# Shaping an antibody interface against SBDS

The target was ribosome maturation protein SBDS.

Target sequence: PCCSQALEVIRQLKESMEIQRAHMRLRLVLPAKEAKRLKEKLKPLLQVVESEDFDEELEMVVLVDPGCFREIDELIRCETKGRGSLEVLNLKDVEEGEEKF

Starting antibody Fv, with VH and VL each numbered sequentially: VH: DVQLQESGPSLVKPSQTLSLTCSVTGDSVTRGRWSWIRKFPGNRLEYMGYVNYKGDPYYNPSLKSRISITRDTSKNQYYLDLNSVTTEDTATYYCANLRRQYWGQGTLVTVSA VL: DIVLTQSPATLSVTPGNSVSLSCRASQSIHSSLHWYQQKSHESPRLLIKYADVLLSGIPSRFRGRGRGTRFRLSINSVETEDFGMYFCQQSSSLPYTFGGGTKLEIK

In silico complex, binder last:
Amino acid sequence: PCCSQALEVIRQLKESMEIQRAHMRLRLVLPAKEAKRLKEKLKPLLQVVESEDFDEELEMVVLVDPGCFREIDELIRCETKGRGSLEVLNLKDVEEGEEKF
Amino acid sequence: DVQLQESGPSLVKPSQTLSLTCSVTGDSVTRGRWSWIRKFPGNRLEYMGYVNYKGDPYYNPSLKSRISITRDTSKNQYYLDLNSVTTEDTATYYCANLRRQYWGQGTLVTVSA
Amino acid sequence: DIVLTQSPATLSVTPGNSVSLSCRASQSIHSSLHWYQQKSHESPRLLIKYADVLLSGIPSRFRGRGRGTRFRLSINSVETEDFGMYFCQQSSSLPYTFGGGTKLEIK
């Protein structure tokens, strides 16, 4: 499940074990009018904010648990009345940290 | 169909101001972020700065005291002014919108006595 | 500023062979690394965004990999149209910065 309790347990495991977790990487584009409010609502659903760039629109690149994808998508669509967008950059098998070659 | 076109002098003398215009067709300079990027001899690229949808600029700190980027929404143009140039400012200058991947063709500006 | 170091500076290859170009960042930029190709007398062309997402219209022989500070661009079976300059660019923080480039040339 994508609830906040599940996310907290996952964070604790990562801190104690340095375990890489499979995530989705998403690019979010949120209209300026709704950006601050929506960012706060999204915050508990995001595991990592990799970048954040506020221009005419708020652009974020984030890592999320795949189980939270639908909730994130619905929240963006509903709160922005379809004006926000979400792009899946990596569907699965995304790891945090450094790439090992 | 979006097109960006740089225009301005190809030769500027040291200590003068380099002034360039980017003319934008097919999109509005009131949307997004409109940048200047230059490429030096030897293929080094430098991000110079932008003017955004509200008309607010960002300047690369390496250029901050010398650079100005502005726009004219009625002409749908944005501009680069670079003061007190030296021969080290010789480069090909591009206007660009990186998020939407619009690039001008580039204009070579030579700074020479 | 975030420094991007590309290597090698020049890569000579016979068409049909494969190559790998490296880009290293001075600090983590997560996946905010993009690859451009620039041929003589042309503007830069974005090939790959966010380390490994291929832009529409770019041949599948191009592949990006990496996260954090180490990134690579691979070209499988180089074709004659691929020769030119390749630059990495980071968008993690302003000012955006570019790598010094890798020249891909015919052997």

All structures and changes in binding described here were predicted by computer, and none was measured.

## Design 1: VH G32F

VH Gly32, in CDR-H1, had no side chain to offer and held the target only through a backbone hydrogen bond to Glu56. The swap G32F gave it an aromatic ring.

Predicted binding was essentially unchanged, and the starting sequence remained the best design so far. Phe32 kept the backbone bond and lay against target Asp55, Glu56 and Glu57. Elsewhere, VL Tyr50 lost its packing against target Arg27 and gained a backbone hydrogen bond to Arg25. Gains and losses may have cancelled out.

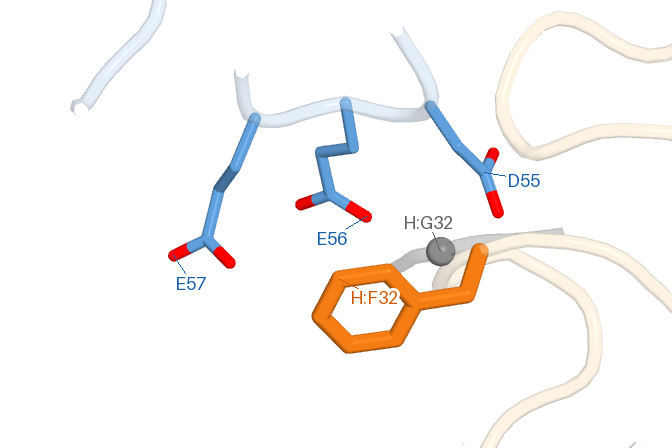
VH G32F beside target Asp55, Glu56 and Glu57, with the old side chain in gray, the new one in orange and target residues in blue. In every panel, a dashed line is a polar contact in that particular model; the description keeps to bonds found in a majority of the models.

## Design 2: VH G32I/Y53K

This design put a branched side chain at VH Gly32, the backbone partner of target Glu56, and a lysine at VH Tyr53 in CDR-H2. The tyrosine had rested on target Asp55 and Glu56 and hydrogen-bonded to the Asp55 backbone.

Predicted affinity fell, and the pair was dropped. Ile32 only grazed Glu56, without the backbone bond, and Lys53 packed against Glu56 alone. Packing by VH Arg31, VL Ser31 and VL Tyr50 also disappeared. A lysine might seem suited to so acidic a patch, but it formed no salt bridge. Either swap could have caused the decline.

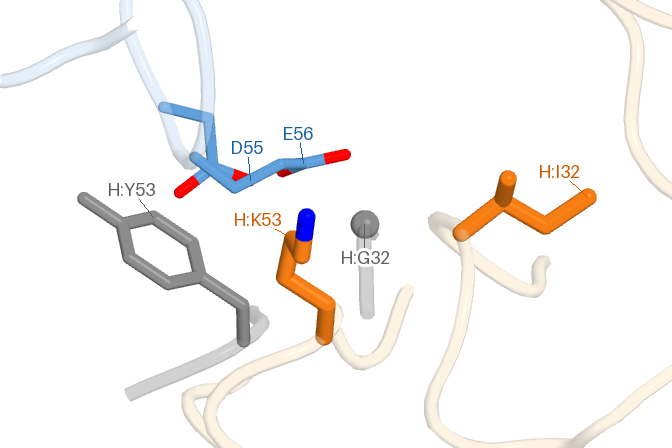
VH G32I/Y53K near target Asp55 and Glu56.

## Design 3: VL S31Y

VL Ser31, in CDR-L1, hydrogen-bonded to target Arg25 and Glu50 and also packed against Arg25. S31Y moved its hydroxyl to the end of a large ring.

The swap was predicted to be severely damaging and was not kept. The model could not place the antibody with confidence, so no new contacts could be trusted. Serine probably suited this site because its short reach let it meet both charged residues at close quarters, where a tyrosine would be hard to fit.

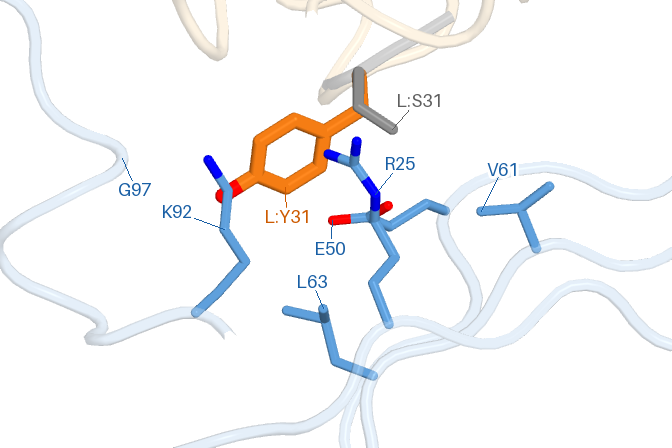
VL S31Y with target Arg25, Glu50, Val61 and nearby residues.

## Design 4: VL Y50F/D52S

Both swaps lay in CDR-L2. VL Tyr50 packed against target Arg27, Val61 and Leu89 and hydrogen-bonded to Glu59, while VL Asp52 hydrogen-bonded to target Asn90.

Predicted affinity rose, making this the best design so far, and both swaps were carried forward. Phe50 kept all three packing partners without the Glu59 bond, and Ser52 merely brushed Leu89. Other polar contacts were reshuffled: VL Arg67, for example, gained a salt bridge to target Asp93, while VH Arg99 traded its bridge to target Glu57 for a bond to that residue's backbone.

Hydrogen bonds must repay the cost of stripping water from polar groups, so losing them need not hurt. A plain ring may have suited Val61 and Leu89 better, or removing a negative charge may have helped against an acidic target. The paired swaps left both readings open.

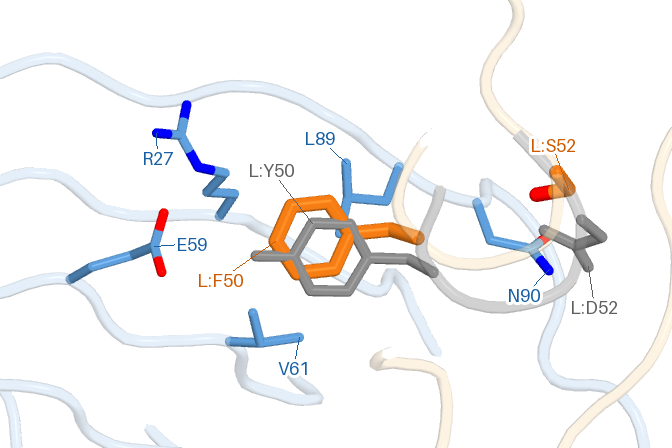
VL Y50F/D52S among target Arg27, Glu59, Val61, Leu89 and Asn90.

## Design 5: VH Y53N

VH Tyr53 still covered target Asp55 and Glu56 and bonded to the Asp55 backbone. Y53N substituted a short polar amide.

This was expected to reduce affinity sharply, so tyrosine stayed. Asn53 packed only against Asp55 and made no hydrogen bond, and VH Arg33 lost its own backbone bond to Asp55. Because the swap came alone, it showed that this position mattered, most likely because a broad ring could span two target residues and steady neighbouring contacts.

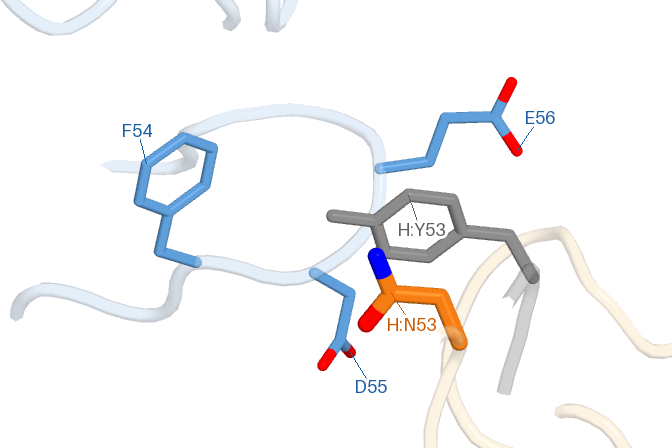
VH Y53N beside target Phe54, Asp55 and Glu56.

## Design 6: VH Y53R with VL S32R

Two arginines were introduced. One replaced VH Tyr53 over target Asp55 and Glu56, and the other replaced VL Ser32 in CDR-L1, which had only faint contact with target Ser51.

Predicted binding was reduced, and neither was retained. VL Arg32 packed against and hydrogen-bonded to Ser51 and formed a salt bridge with target Glu59. VH Arg53, like the earlier lysine, packed against Glu56 but left Asp55. Losing the ring plausibly outweighed the new VL contacts, although the two effects were not separated.

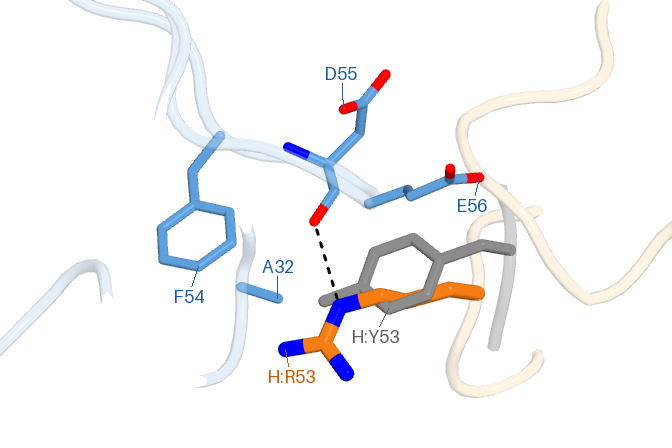
VH Y53R near target Phe54, Asp55 and Glu56.

## Design 7: VH G32F

G32F was tried again, now on the design carrying VL Y50F/D52S. As before, VH Gly32 offered only its backbone bond to target Glu56.

This time the swap was predicted to be advantageous, and it joined the best design so far. Phe32 again kept that bond and spread over Asp55, Glu56 and Glu57. VH Tyr53 exchanged its hydrogen bond for packing against target Phe54, and VH Arg99 regained its salt bridge to Glu57 while losing one to Asp53.

A ring can lie along the backbone and methylene groups of acidic residues, which probably supplied useful contact. Unlike in Design 1, VL position 50 lost no packing, which may explain why the same swap fared differently.

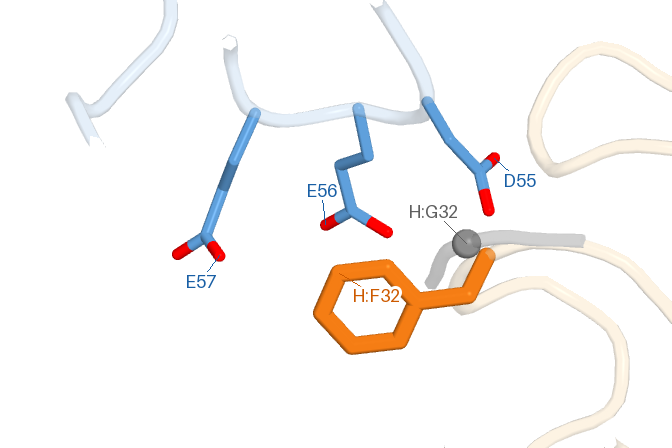
VH G32F against target Asp55, Glu56 and Glu57.

## Design 8: VH R33K with VL S52T

VH Arg33, in CDR-H1, formed salt bridges with target Asp53 and Asp55, bonded to the Phe54 backbone, and used its own backbone to bond to Asp55. VL Ser52 lightly touched target Leu89 and Asn90. Both swaps were chemically conservative.

Predicted affinity fell steeply, and the pair was discarded. Lys33 kept only the Asp53 bridge and packing against Asp55, and both VH rings, Phe32 and Tyr53, lost some packing. Thr52 gained a bond to the Leu89 backbone. The lysine was the likelier cause, since arginine's flat guanidinium group can engage several partners in a way that a single amine seldom matches.

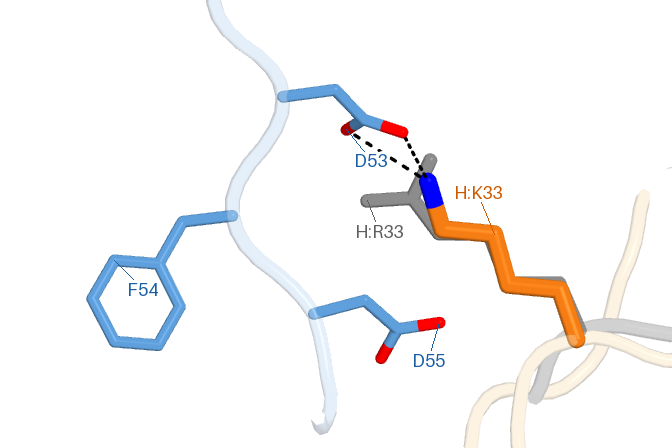
VH R33K beside target Asp53, Phe54 and Asp55.

## Design 9: VL S28N/S32I

Two CDR-L1 serines were changed. VL Ser28 had no lasting contact with the target, and VL Ser32 just reached target Ser51.

The pair was expected to enhance affinity, and both swaps entered the best design so far. Asn28 still made no stable contact, whereas Ile32 packed against target Ser51 and Val61. Isoleucine probably filled spare room and extended the nonpolar contact that VL Phe50 already made with Val61. That made it the more plausible contributor, though it was not tested alone.

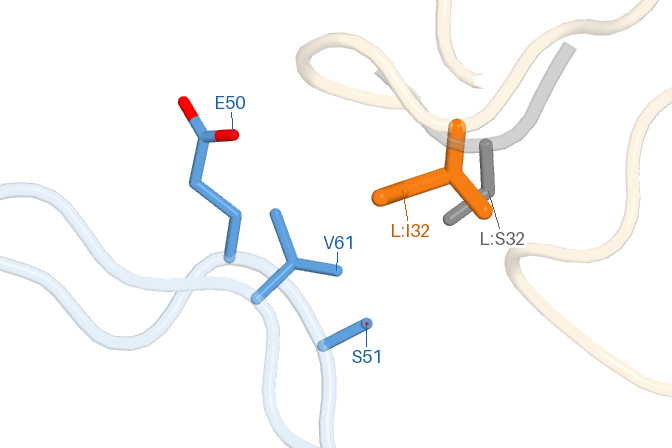
VL S32I near target Glu50, Ser51 and Val61.

## Design 10: VH R31T with VL K49Y

This design removed two positive charges. VH Arg31, in CDR-H1, packed against target Glu56 and formed a salt bridge with it. VL Lys49, a framework residue, bridged to target Glu87 but also sat near the like-charged Arg27.

Predicted binding was greatly reduced, so both original residues stayed. Thr31 scarcely reached Glu56, while Tyr49 packed against Glu87 and hydrogen-bonded to it. VH Arg33, VH Tyr53 and VL Ser31 each lost a contact too. Any relief of repulsion from Arg27 apparently could not offset the loss of two salt bridges.

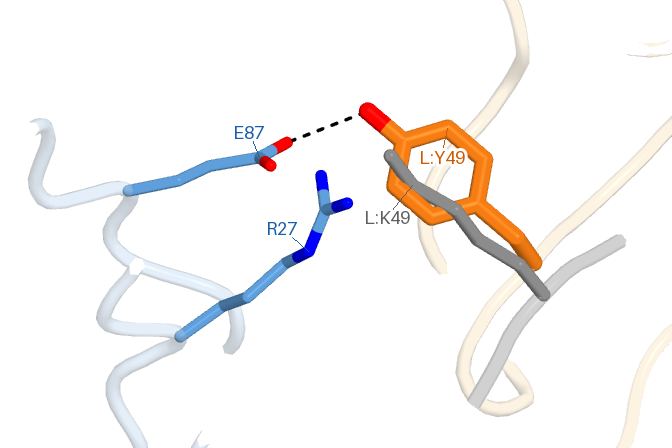
VL K49Y with target Arg27 and Glu87.

## Design 11: VH F32H

VH Phe32 lay across target Asp55, Glu56 and Glu57 and made the backbone bond to Glu56. F32H offered a smaller, more polar ring.

The swap lowered predicted affinity and was set aside. His32 kept the backbone bond but none of the packing, and VH Tyr53 lost its contact with target Phe54. VH Arg99 picked up several contacts, evidently without compensating. The larger nonpolar face of phenylalanine seemed to be what counted here.

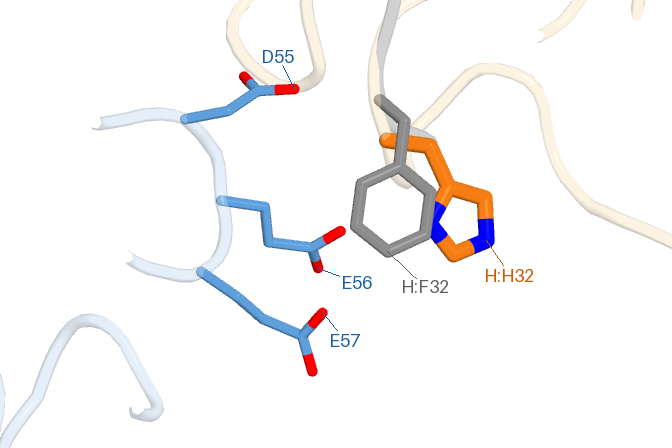
VH F32H beside target Asp55, Glu56 and Glu57.

## Design 12: VH R99F with VL S31N

VH Arg99, in CDR-H3, formed a salt bridge with target Glu57 while lying close to the positive Arg27. VL Ser31 bonded to target Arg25 and Glu50. They became phenylalanine and asparagine, respectively.

Together the swaps were predicted to be highly damaging, and neither was kept. No reliable binding arrangement emerged. Phenylalanine could not replace the salt bridge, and even asparagine may have been too large for the serine's site, but the blame could not be divided.

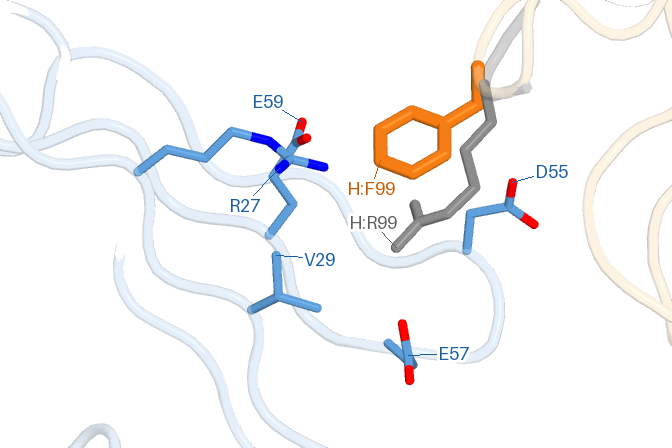
VH R99F laid onto the earlier design's pose, near target Arg27, Glu57 and Glu59.

## Design 13: VH R31N with VL F50L

VH Arg31 was paired with target Glu56, and VL Phe50 rested on target Arg27, Val61 and Leu89. The swaps removed the charge of the first and the ring of the second.

A large fall in predicted affinity followed, and the design was dropped. The antibody shifted on the target. Asn31 made no persistent contact, Leu50 only skimmed target Phe54, and VH Arg33 lost its Asp55 salt bridge, although VH Arg99 gained one to Glu59. Leucine may have lacked the breadth to anchor the VL side, with the missing Glu56 bridge loosening the VH side.

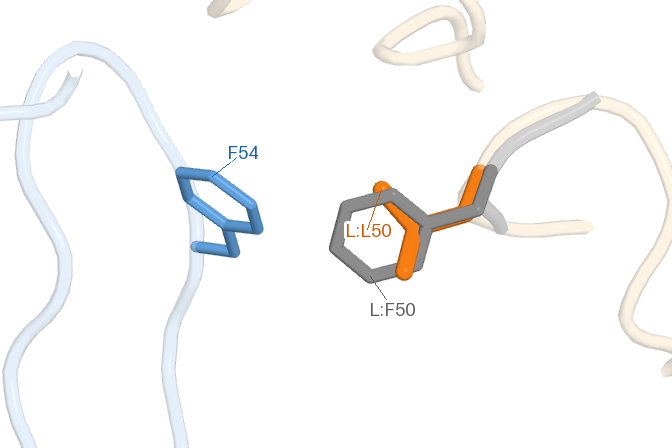
VL F50L near target Phe54, with the old binder laid onto the new pose.

## Design 14: VL H30L

VL His30, in CDR-L1, packed against target Glu50. H30L replaced its polar ring with an aliphatic side chain.

Predicted binding was much reduced, and histidine was retained. Leu30 still packed against Glu50, but VL Ser31 lost its packing on target Arg25 and VL Ile32 lost Val61. VH Arg99 switched from target Glu57 to Asp53 and Asp55. Histidine may have positioned the loop or better suited the nearby carboxylate, but the contacts did not fully explain so large a change.

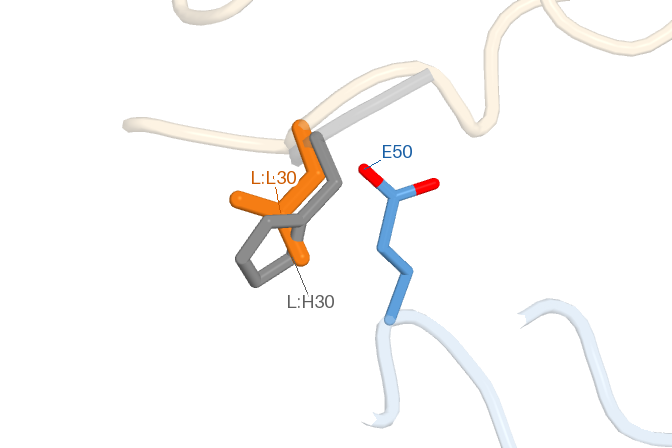
VL H30L beside target Glu50.

## Design 15: VH F32G with VL F50Y

Two positions returned to their starting residues. VH Phe32 had covered target Asp55, Glu56 and Glu57, and VL Phe50 had packed against target Arg27, Val61 and Leu89.

Predicted affinity declined, so both phenylalanines stayed. Gly32 kept only its backbone bond, VH Arg33 lost two hydrogen bonds, and VH Tyr53 no longer packed against target Phe54. Tyr50 kept its packing and recovered the bond to target Glu59, which VH Arg99 also engaged. Given Designs 7 and 11, losing Phe32 could account for the result, leaving the choice between phenylalanine and tyrosine at VL 50 unresolved.

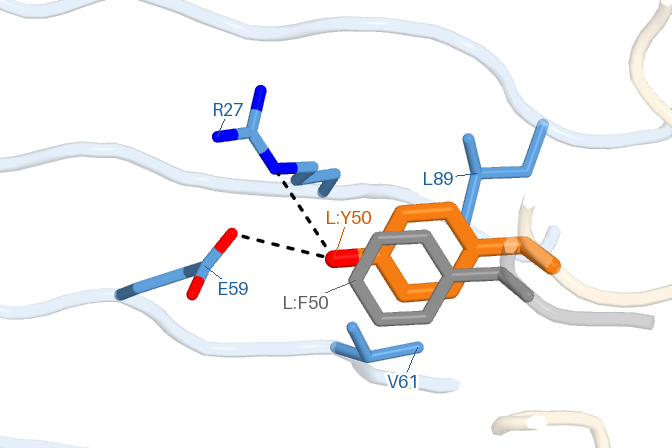
VL F50Y among target Arg27, Glu59, Val61 and Leu89.

## Design 16: VH R99E with VL F50T

The charge of VH Arg99, which bridged to target Glu57 near Arg27, was reversed. VL Phe50, lying on target Arg27, Val61 and Leu89, was shortened to threonine.

The combination was expected to reduce affinity drastically and was rejected. The predicted complex was too uncertain for its contacts to be read. Glutamate might have paired with Arg27, but it would also have faced Glu57 and Glu59, and threonine probably left much of the nonpolar patch uncovered.

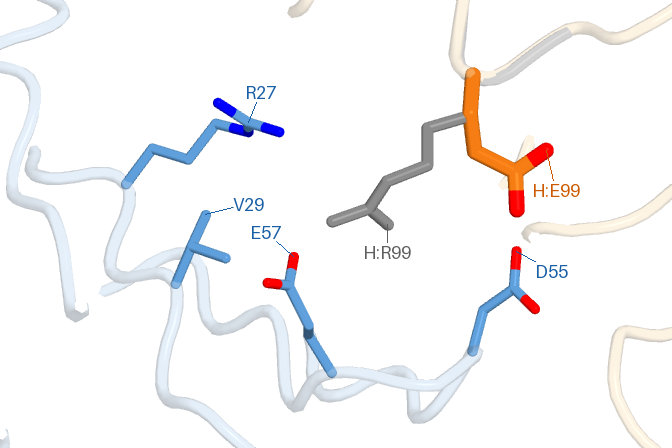
VH R99E laid onto the earlier design's pose, near target Arg27, Asp55 and Glu57.

## The best design and what SBDS asked of it

Design 9 was the best overall, carrying VH G32F and VL S28N/S32I/Y50F/D52S. Its predicted binding was greatly improved over the start, and its interface was modelled with confidence.

Final sequence: VH: DVQLQESGPSLVKPSQTLSLTCSVTGDSVTRFRWSWIRKFPGNRLEYMGYVNYKGDPYYNPSLKSRISITRDTSKNQYYLDLNSVTTEDTATYYCANLRRQYWGQGTLVTVSA VL: DIVLTQSPATLSVTPGNSVSLSCRASQNIHSILHWYQQKSHESPRLLIKFASVLLSGIPSRFRGRGRGTRFRLSINSVETEDFGMYFCQQSSSLPYTFGGGTKLEIK

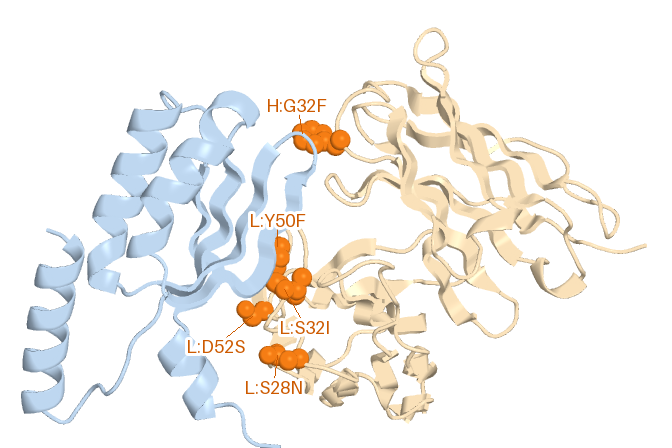
The final complex, with the target in pale blue, the binder in pale orange and side chains that differ from the start as orange spheres.

Along the target's acidic stretch from Asp53 to Glu57, the predictions favored a mix of rings and arginines. VH Phe32 and Tyr53 supplied broad packing, and single swaps supported both. VH Arg31, Arg33 and Arg99 supplied salt bridges, though each was only ever replaced alongside another swap.

Around target Val61 and Leu89, the predictions favored nonpolar cover, with an aromatic ring at VL 50 and isoleucine at VL 32. Near target Arg25 and Glu50, they favored histidine at VL 30 and a small hydroxyl side chain at VL 31. Framework residues completed the interface, with VL Lys49 paired to target Glu87, VL Arg67 to Glu96, and VL Arg72 resting on Phe101.

The predictions argued against shrinking the rings, enlarging VL Ser31, making VL 30 aliphatic, or giving up the existing positive charges, and even lysine appeared a poor substitute for VH Arg33. Nor did they favor trading VH Tyr53 for extra positive charge. They favored keeping the established charge pairs and adding close packing where a small residue had left room.